The target was a DUF1694 domain-containing protein from Priestia.

Here is its sequence: MSDQLEEYLERGMYGAKETKRDERRYFLTALRENIELALKKGQVMKKDAAKIKPLLKKVKDGHLFLNGSLSYSYLSPYIQAANQHKVPFTIVQNLEADTDIGLVLTGSEGSLERDIFLD

And here is the starting nanobody, with both chains numbered sequentially: QVQLVESGGGLVQVGGSLRLSCVVSGSKFYSLIIGWYRQAPGKRREMVADISIYGFDDYAGSVKGRFTISRDNAKKTSYLQMNNVKPEDTGVYYCRLYGRKTYWGQGTQVTVSS

In silico complex, binder last:
């Protein structure tokens, strides 16, 4: 029996909606369970899009979410990489809560059991 | 390596109070949600309370009004204040981190005696 199903049912009974709201605020509108990769704002500001290109090449049903508080010059290398691999992107504006997340890449292979950060 | 260490468990009389602590070490990334779960003998592990990095807390119906979760992000610590405890609160209490990946502690025993 899957422990993930049991956890989902428990969360659905008690405040899962509120928990998902905080996840979306922190992860640039994405739910943690759908995230394959995340970078902090400081990592994005280094403009090293090569870090995400391997995953952009293989992601299924991918979507790149970018922190709109960063100036476009920091985001454009990642946008170019996403376009090159036909991965749609969204620049998230009007953040309702403080977050140090600079980008997230969602996809069909998201997992709570895999570490999504590059350090 | 990320480690979670629960403490503060023990024997407590019905109607009494107990405070559990969960200390997180070994991570540069802070947890989005810290949760407390419990497992009674012969039962499945169940959610008790969780609290987000933004301070939003949520509770299982069976403990609402009696338990309070809190977190101190600077100390990477969560507290579970258990007031007016009942026999059904007996079990092993686990801390859970939810963020970069899911981590569990090893648990601390709480036994409510009459």
């Amino acid at each position: 029996m899957s422990d993930q199903l049991e956890e989902y049912l428990e969360r659905g009974m008690y405040g899962a909606k509120e928990t998902k709201r905080d996840e979306r605020r922190y992860f640039l509108t994405a739910l943690r369970e759908n995230i394959e990769l995340a970078l902090k704002k400081g990592q994005v500001m280094k403009k090293d899009a090569a870090k995400i290109k391997p995953l952009l090449k293989k992601v299924k049903d991918g979507h790149l979410f970018l922190n709109g508080s960063l100036s476009y010059s920091y985001l454009s290398p990642y946008i170019q990489a996403a376009n090159q691999h036909k991965v749609p992107f969204t620049i998230v504006q009007n953040l309702e809560a403080d977050t140090d997340i600079g980008l997230v890449l969602t996809g069909s292979e998201g997992s709570l059991e895999r570490d999504i950060f590059l350090d | 390596q990320v480690q979670l260490v629960e403490s503060g468990g023990g024997l407590v009389q019905v109607g009494g109070s107990l405070r559990l602590s969960c200390v997180v070490s070994g991570s540069k990334f802070y947890s989005l949600i810290i949760g407390w779960y419990r497992q009674a003998p012969g039962k499945r592990r169940e959610m008790v309370a969780d609290i987000s990095i933004y301070g939003f807390d949520d509770y299982a119906g069976s403990v609402k009004g009696r338990f309070t979760i809190s977190r101190d992000n600077a100390k990477k610590t969560s507290y579970l204040q258990m007031n007016n405890v009942k026999p059904e609160d007996t079990g092993v209490y686990y801390c859970r981190l939810y963020g970069r990946k899911t981590y569990w502690g090893q648990g601390t025993q709480v036994t409510v005696s009459s």

Every structure and binding effect I describe was computed, and none was tested at the bench.

## Candidate 1: F56G

Applied to the starting design, our first reference, F56G was predicted to favor binding strongly. In the binder's CDR2, the phenylalanine had rested against target E18 and D22. Glycine instead hydrogen-bonded to D22 through its backbone, so removing the ring probably let the main chain approach that helix. This became the reference.

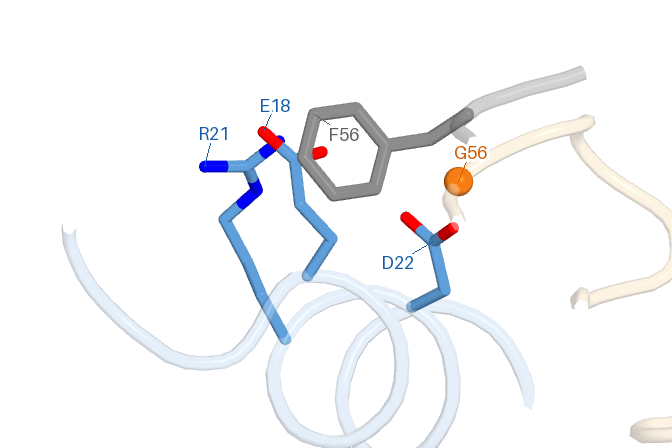
F56G beside target E18, R21 and D22, with the old side chain in gray, the new residue in orange and target residues in blue. Each close-up shows one of several predicted models, with close polar atoms joined by dashes; some don't hold up in repeat predictions, and the text doesn't count them.

## Candidate 2: Y54W

Compared with the reference, the binder carrying Y54W showed a predicted loss of affinity. This CDR2 tyrosine had touched target D22, Y26, A97 and D98, and hydrogen-bonded to the D98 backbone. Tryptophan kept only D22 and Y26, suggesting that tyrosine's shape and hydroxyl were better at reaching from the target's helix to its loop. Y54 stayed.

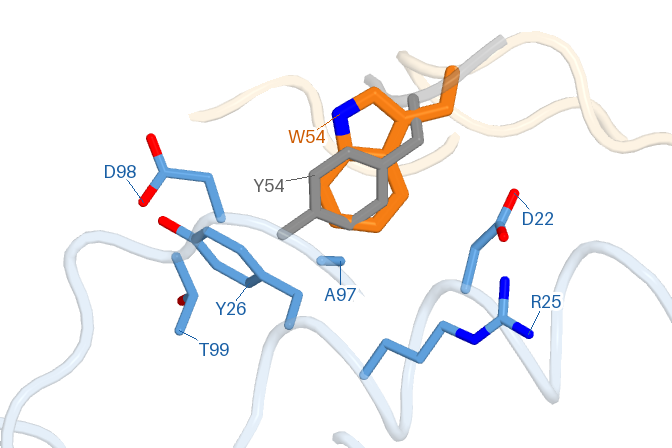
Y54W among target D22, Y26, A97 and D98.

## Candidate 3: Y30L and D57T

For Y30L with D57T, the computed verdict was an improved binder. In CDR1, tyrosine had lain against target K40 and F117; leucine met Y26 and F117, aromatic partners that suit a hydrophobic side chain. In CDR2, aspartate had only grazed target E18 and T19, whereas threonine made a backbone hydrogen bond to E18, perhaps helped by losing a negative charge near that glutamate.

Binder Y54 also gained target R25, and binder D58 settled against target T19. We cannot divide the credit, and both changes entered the reference.

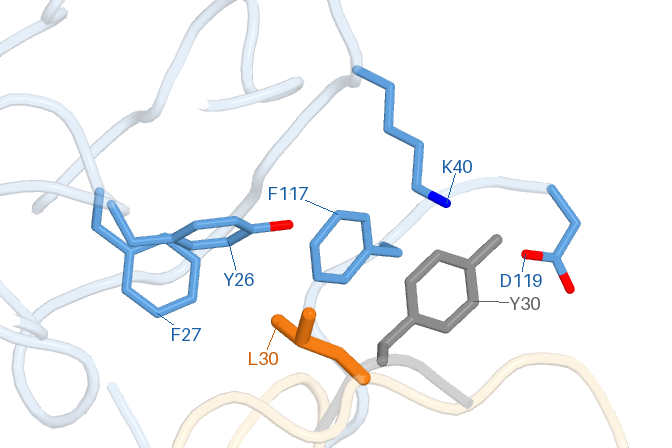
Y30L near target Y26, K40 and F117.

## Candidate 4: L32Y and D50Y

As a result of L32Y and D50Y, modeled affinity fell sharply. The new CDR1 tyrosine kept leucine's contacts with target E23, Y26 and F27 and added R32. The one in CDR2 pressed on target T19, which aspartate had merely brushed. But binder Y98 lost its hydrogen bond and packing with target E23, so the added bulk may have displaced a useful neighbor. Neither change was kept.

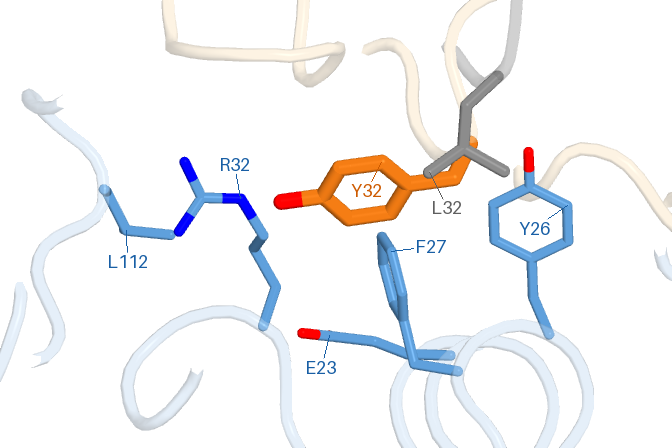
L32Y beside target E23, Y26, F27 and R32.

## Candidate 5: I51S and G56V

There was reason to expect that I51S with G56V made binding weaker. Within CDR2, serine gave up isoleucine's faint contact with target T19. Valine leaned on target E18 and D22, but glycine's backbone hydrogen bond to D22 vanished, as did the bonds from binder T57 and D58 to E18. As with phenylalanine, a side chain at 56 seemed to hold the backbone away, though I51S may have contributed. The reference stood.

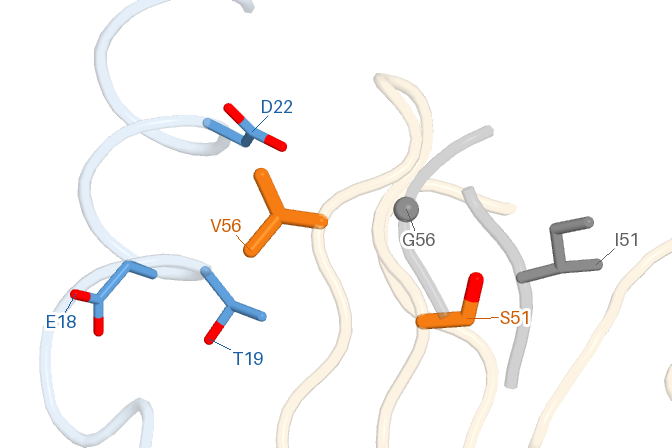
G56V and I51S with target E18, T19 and D22.

## Candidate 6: S52H

Our model suggested that S52H severely hindered recognition of the target. This CDR2 serine had sat against target D22 and hydrogen-bonded to it. The variant could not be placed reliably, so I can only infer that histidine was too bulky where a small hydroxyl had suited the aspartate. S52 stayed.

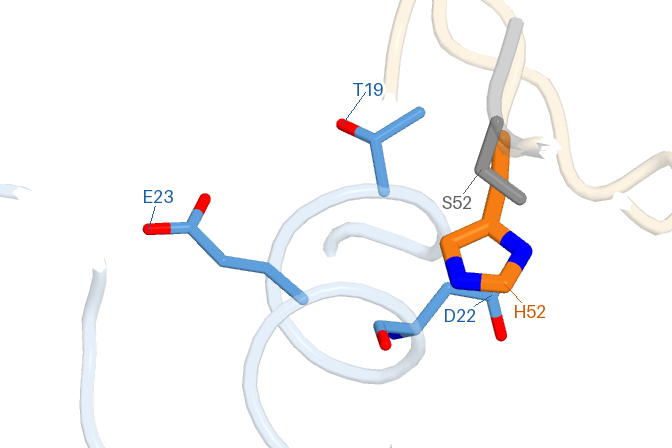
S52H laid onto the reference pose, near target T19, D22 and E23.

## Candidate 7: Y54D and G99D

Applied to the reference, Y54D and G99D were predicted to disfavor binding heavily. Binder Y54 had spanned target D22, R25, Y26 and the loop at A97 and D98, while G99 in CDR3 had bonded through its backbone to target R32. No trustworthy pose emerged. Losing the ring and adding negative charge against an acid-rich surface were both plausible causes. Both changes were dropped.

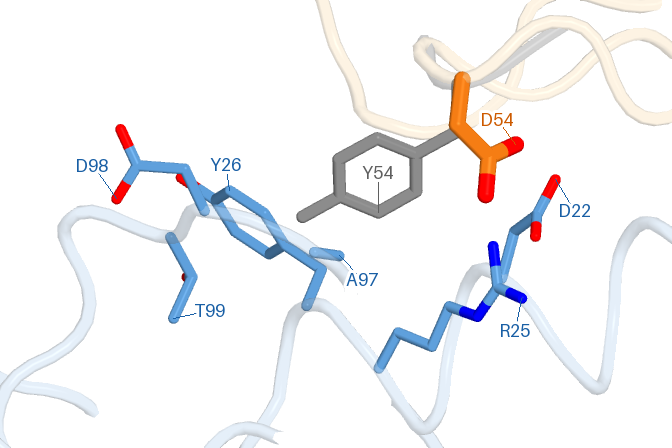
Y54D overlaid on the reference pose, with target D22, R25, Y26 and D98.

## Candidate 8: L32F and S52N

Against the reference, the binder carrying L32F and S52N showed a large predicted loss of affinity. Leucine had fitted against target E23, Y26 and F27, and serine had bonded to target D22. The new arrangement was too uncertain to read. Both changes added bulk, so crowding would fit the earlier results at these positions. Neither went forward.

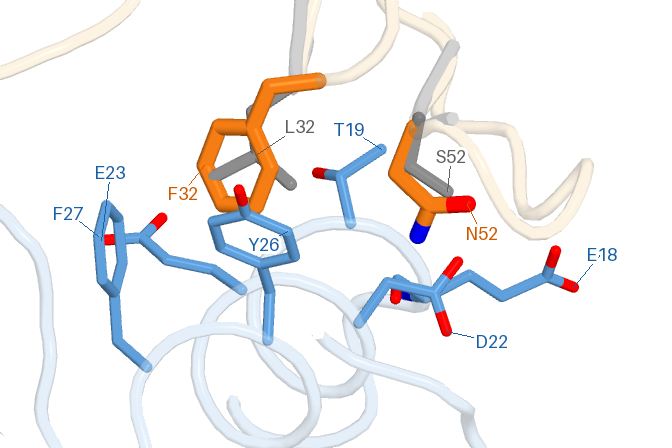
L32F and S52N laid onto the reference pose, beside target D22, E23, Y26 and F27.

## Candidate 9: G55Y and R100I

For G55Y with R100I, the computed verdict was a badly impaired binder. G55 in CDR2 had only skimmed target D22. R100 in CDR3, however, had formed salt bridges with target D115 and D119, lain against F117, and made backbone hydrogen bonds with R32 and I116. Isoleucine cannot supply that charge, but without a dependable pose we cannot apportion the loss. The reference remained.

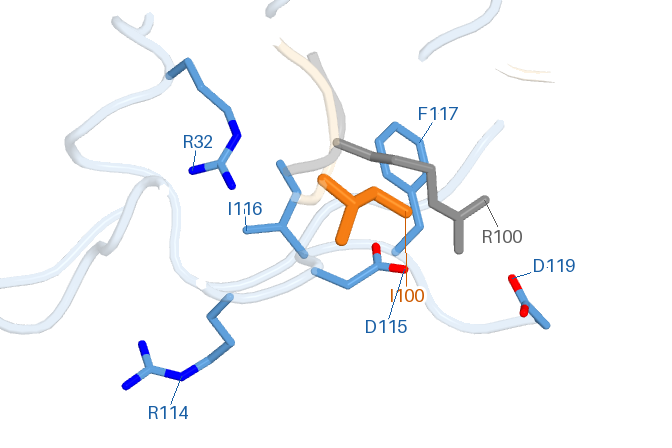
R100I superimposed on the reference pose, near target D115, F117 and D119.

## Candidate 10: D58Y and T102N

With D58Y and T102N, predicted affinity decreased steeply. D58 in CDR2 had touched target K17 and hydrogen-bonded to E18 and T19, including their backbone. Tyrosine traded all this for contact with target R11. In CDR3, asparagine kept threonine's main-chain pairing with target L112, but exchanged a further bond to L112 for one to E113. I suspect the lost aspartate network, although it was not tested alone. Neither change was kept.

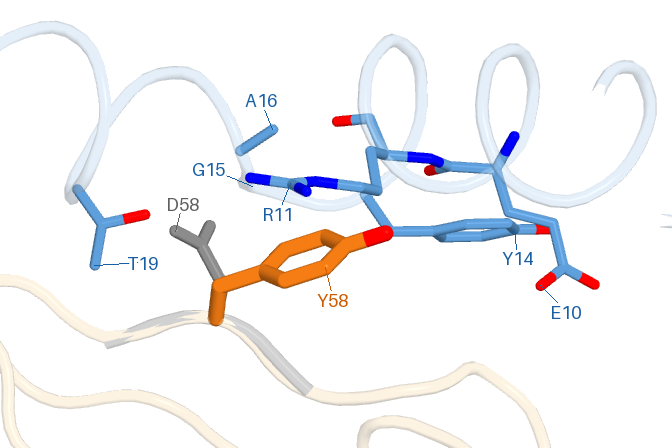
D58Y near target R11, G15 and T19, with the old binder laid onto the new pose.

## Candidate 11: I33G and G99A

I33G together with G99A was expected to make binding much weaker. I33 in CDR1 had covered target T19, and binder G99 had offered its backbone to target R32. The model found no convincing placement. The first change removed a hydrophobic side chain and the second may have restricted the CDR3 backbone; either could have mattered. Both were discarded.

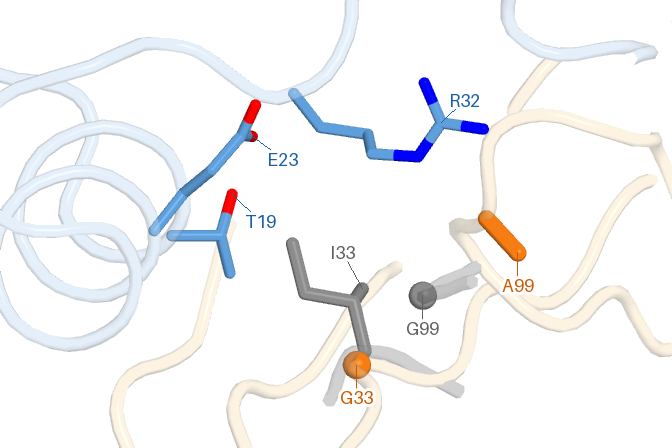
I33G and G99A laid onto the reference pose, with target T19, E23 and R32.

## Candidate 12: T57N and R100Y

The model suggested that T57N with R100Y greatly hindered recognition. Asparagine preserved threonine's backbone bond to target E18. Tyrosine still bonded to target R32 and touched D115 and F117, but lost arginine's salt bridges and its pairing with I116. Binder L30 and D58 lost packing too. Apparently a neutral ring was a poor substitute for a positive charge between aspartates, though T57N could share the blame. The reference held.

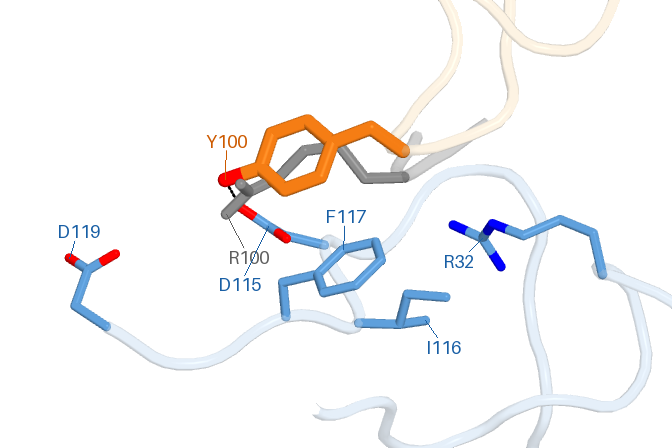
R100Y among target R32, D115, I116, F117 and D119.

## Candidate 13: L32G

Made on the reference, L32G was predicted to disfavor binding strongly. Leucine's contacts with target E23, Y26 and F27 disappeared, and glycine made no lasting replacement. The binder shifted, its L30 leaving target Y26 and F117 and its Y98 losing packing against E23. That suggested leucine both covered the aromatic patch and steadied its neighbors. L32 stayed.

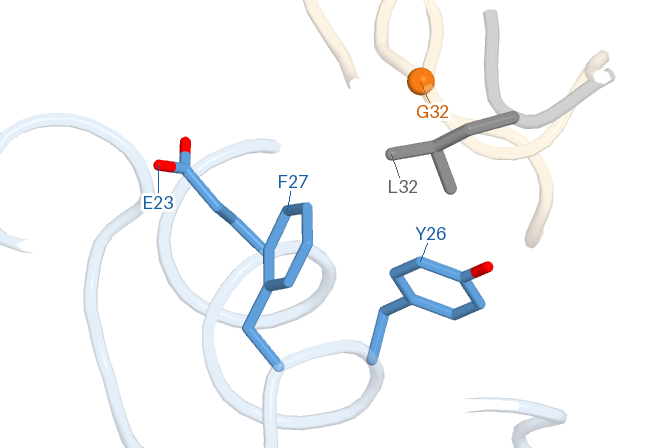
L32G facing target E23, Y26 and F27.

## Candidate 14: R100W and K101L

Relative to the reference, the binder carrying R100W and K101L showed a major loss of computed affinity. Tryptophan retained target R32 and F117 but lost the salt bridges and the I116 pairing. Leucine kept lysine's contact with target D115 and added R114. The pose moved, costing contacts in CDR1 and CDR2. Stripping positive charge from CDR3 probably suited this acidic stretch poorly. Neither change survived.

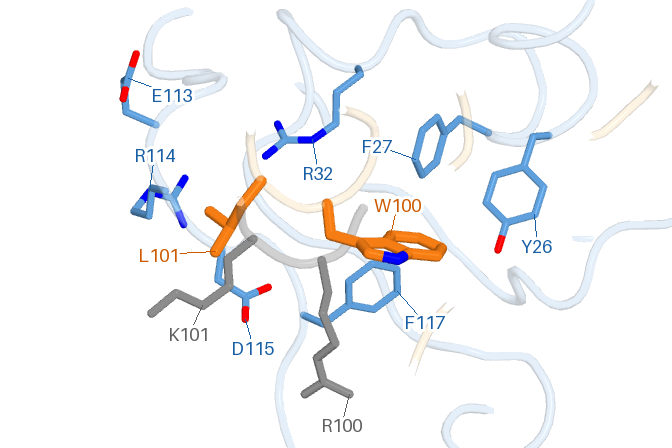
R100W and K101L beside target R32, R114, D115 and F117.

## Candidate 15: K101H

For K101H alone, the predicted verdict was a much poorer binder. Histidine touched target D115, just as lysine had, so the direct contact did not explain it. But notice the neighbors: binder R100 lost its backbone pairing with target I116, and binder T102 its hydrogen bonds to target L112. The shorter, mostly neutral ring may have disturbed CDR3's alignment. K101 stayed.

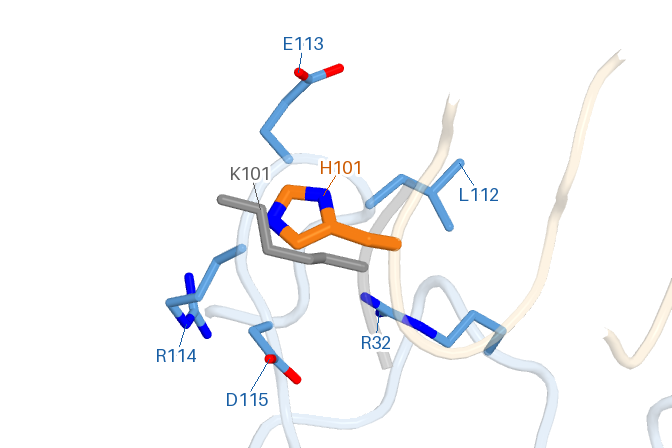
K101H near target L112, R114 and D115.

## Candidate 16: Y54H and G99E

As a result of Y54H and G99E, expected affinity dropped substantially. Of tyrosine's target partners, histidine kept only D22. Glutamate preserved glycine's backbone bond to target R32 and added a hydrogen bond to Y26. Meanwhile, binder L30 lost its aromatic partners and binder G56 its bond to D22. The losses seemingly outweighed the new bond, and the reference stood.

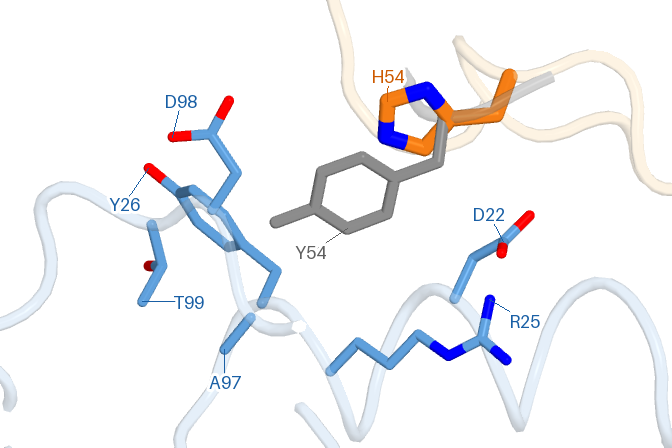
Y54H with target D22, R25, Y26 and D98.

## Candidate 17: Y54L and Y98E

There was reason to expect far weaker binding from Y54L with Y98E. Leucine kept target D22 and R25 but no longer reached Y26, A97 or D98. In CDR3, Y98 had hydrogen-bonded to target E23 and nestled against E23, R32 and L112; glutamate kept only R32 and may have been repelled by E23. Binder S52 gained contact with target T19, evidently too little to compensate. Both changes were dropped.

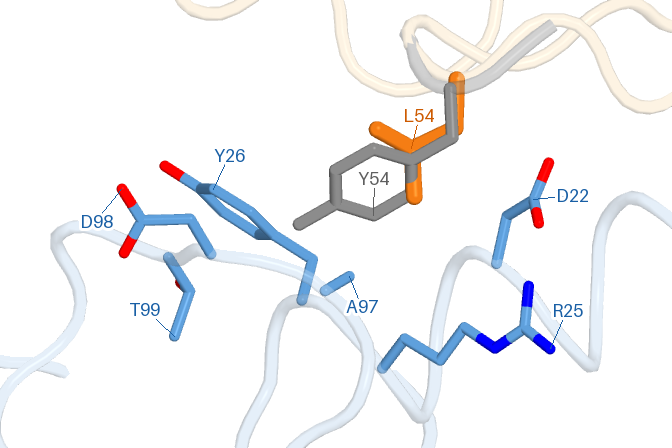
Y54L beside target D22, R25, Y26 and A97.

## The overall best design

The best design was candidate 3, carrying Y30L, F56G and D57T. It was predicted to bind far better than the start, with a confidently modeled interface.

Here is its sequence: QVQLVESGGGLVQVGGSLRLSCVVSGSKFLSLIIGWYRQAPGKRREMVADISIYGGTDYAGSVKGRFTISRDNAKKTSYLQMNNVKPEDTGVYYCRLYGRKTYWGQGTQVTVSS

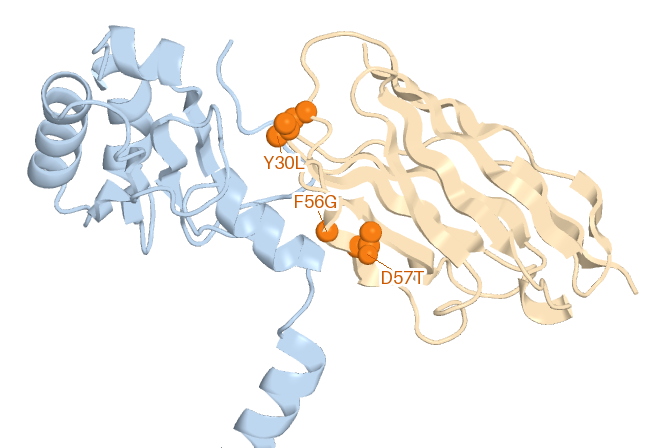
The final complex, with the target in pale blue, the binder in pale orange and the side chains that differ from the start as orange spheres.

So what did this target want? In CDR2, the predictions favored a close backbone approach to target E18, T19 and D22, with glycine at 56, threonine at 57 and aspartate at 58. They also favored a small serine at 52 and a tyrosine at 54 that reached the target's loop. In CDR1, they favored medium-sized hydrophobic side chains: leucines at 30 and 32 against target Y26, F27 and F117, and isoleucine at 33 over T19.

In CDR3, they favored tyrosine at 98 against target E23, glycine at 99, positive R100 and K101 by the target's aspartates, and T102 paired with target L112. The evidence was clearest at binder positions 32, 52, 54, 56 and 101, which were changed alone; the rest came from paired changes.

The predictions argued against adding bulk at 52 or 56, emptying or enlarging 32, replacing the tyrosines at 54 and 98, or removing CDR3's positive charge. Above all, they favored keeping the backbone hydrogen bonds intact, because new side-chain contacts repeatedly failed to make up for losing them.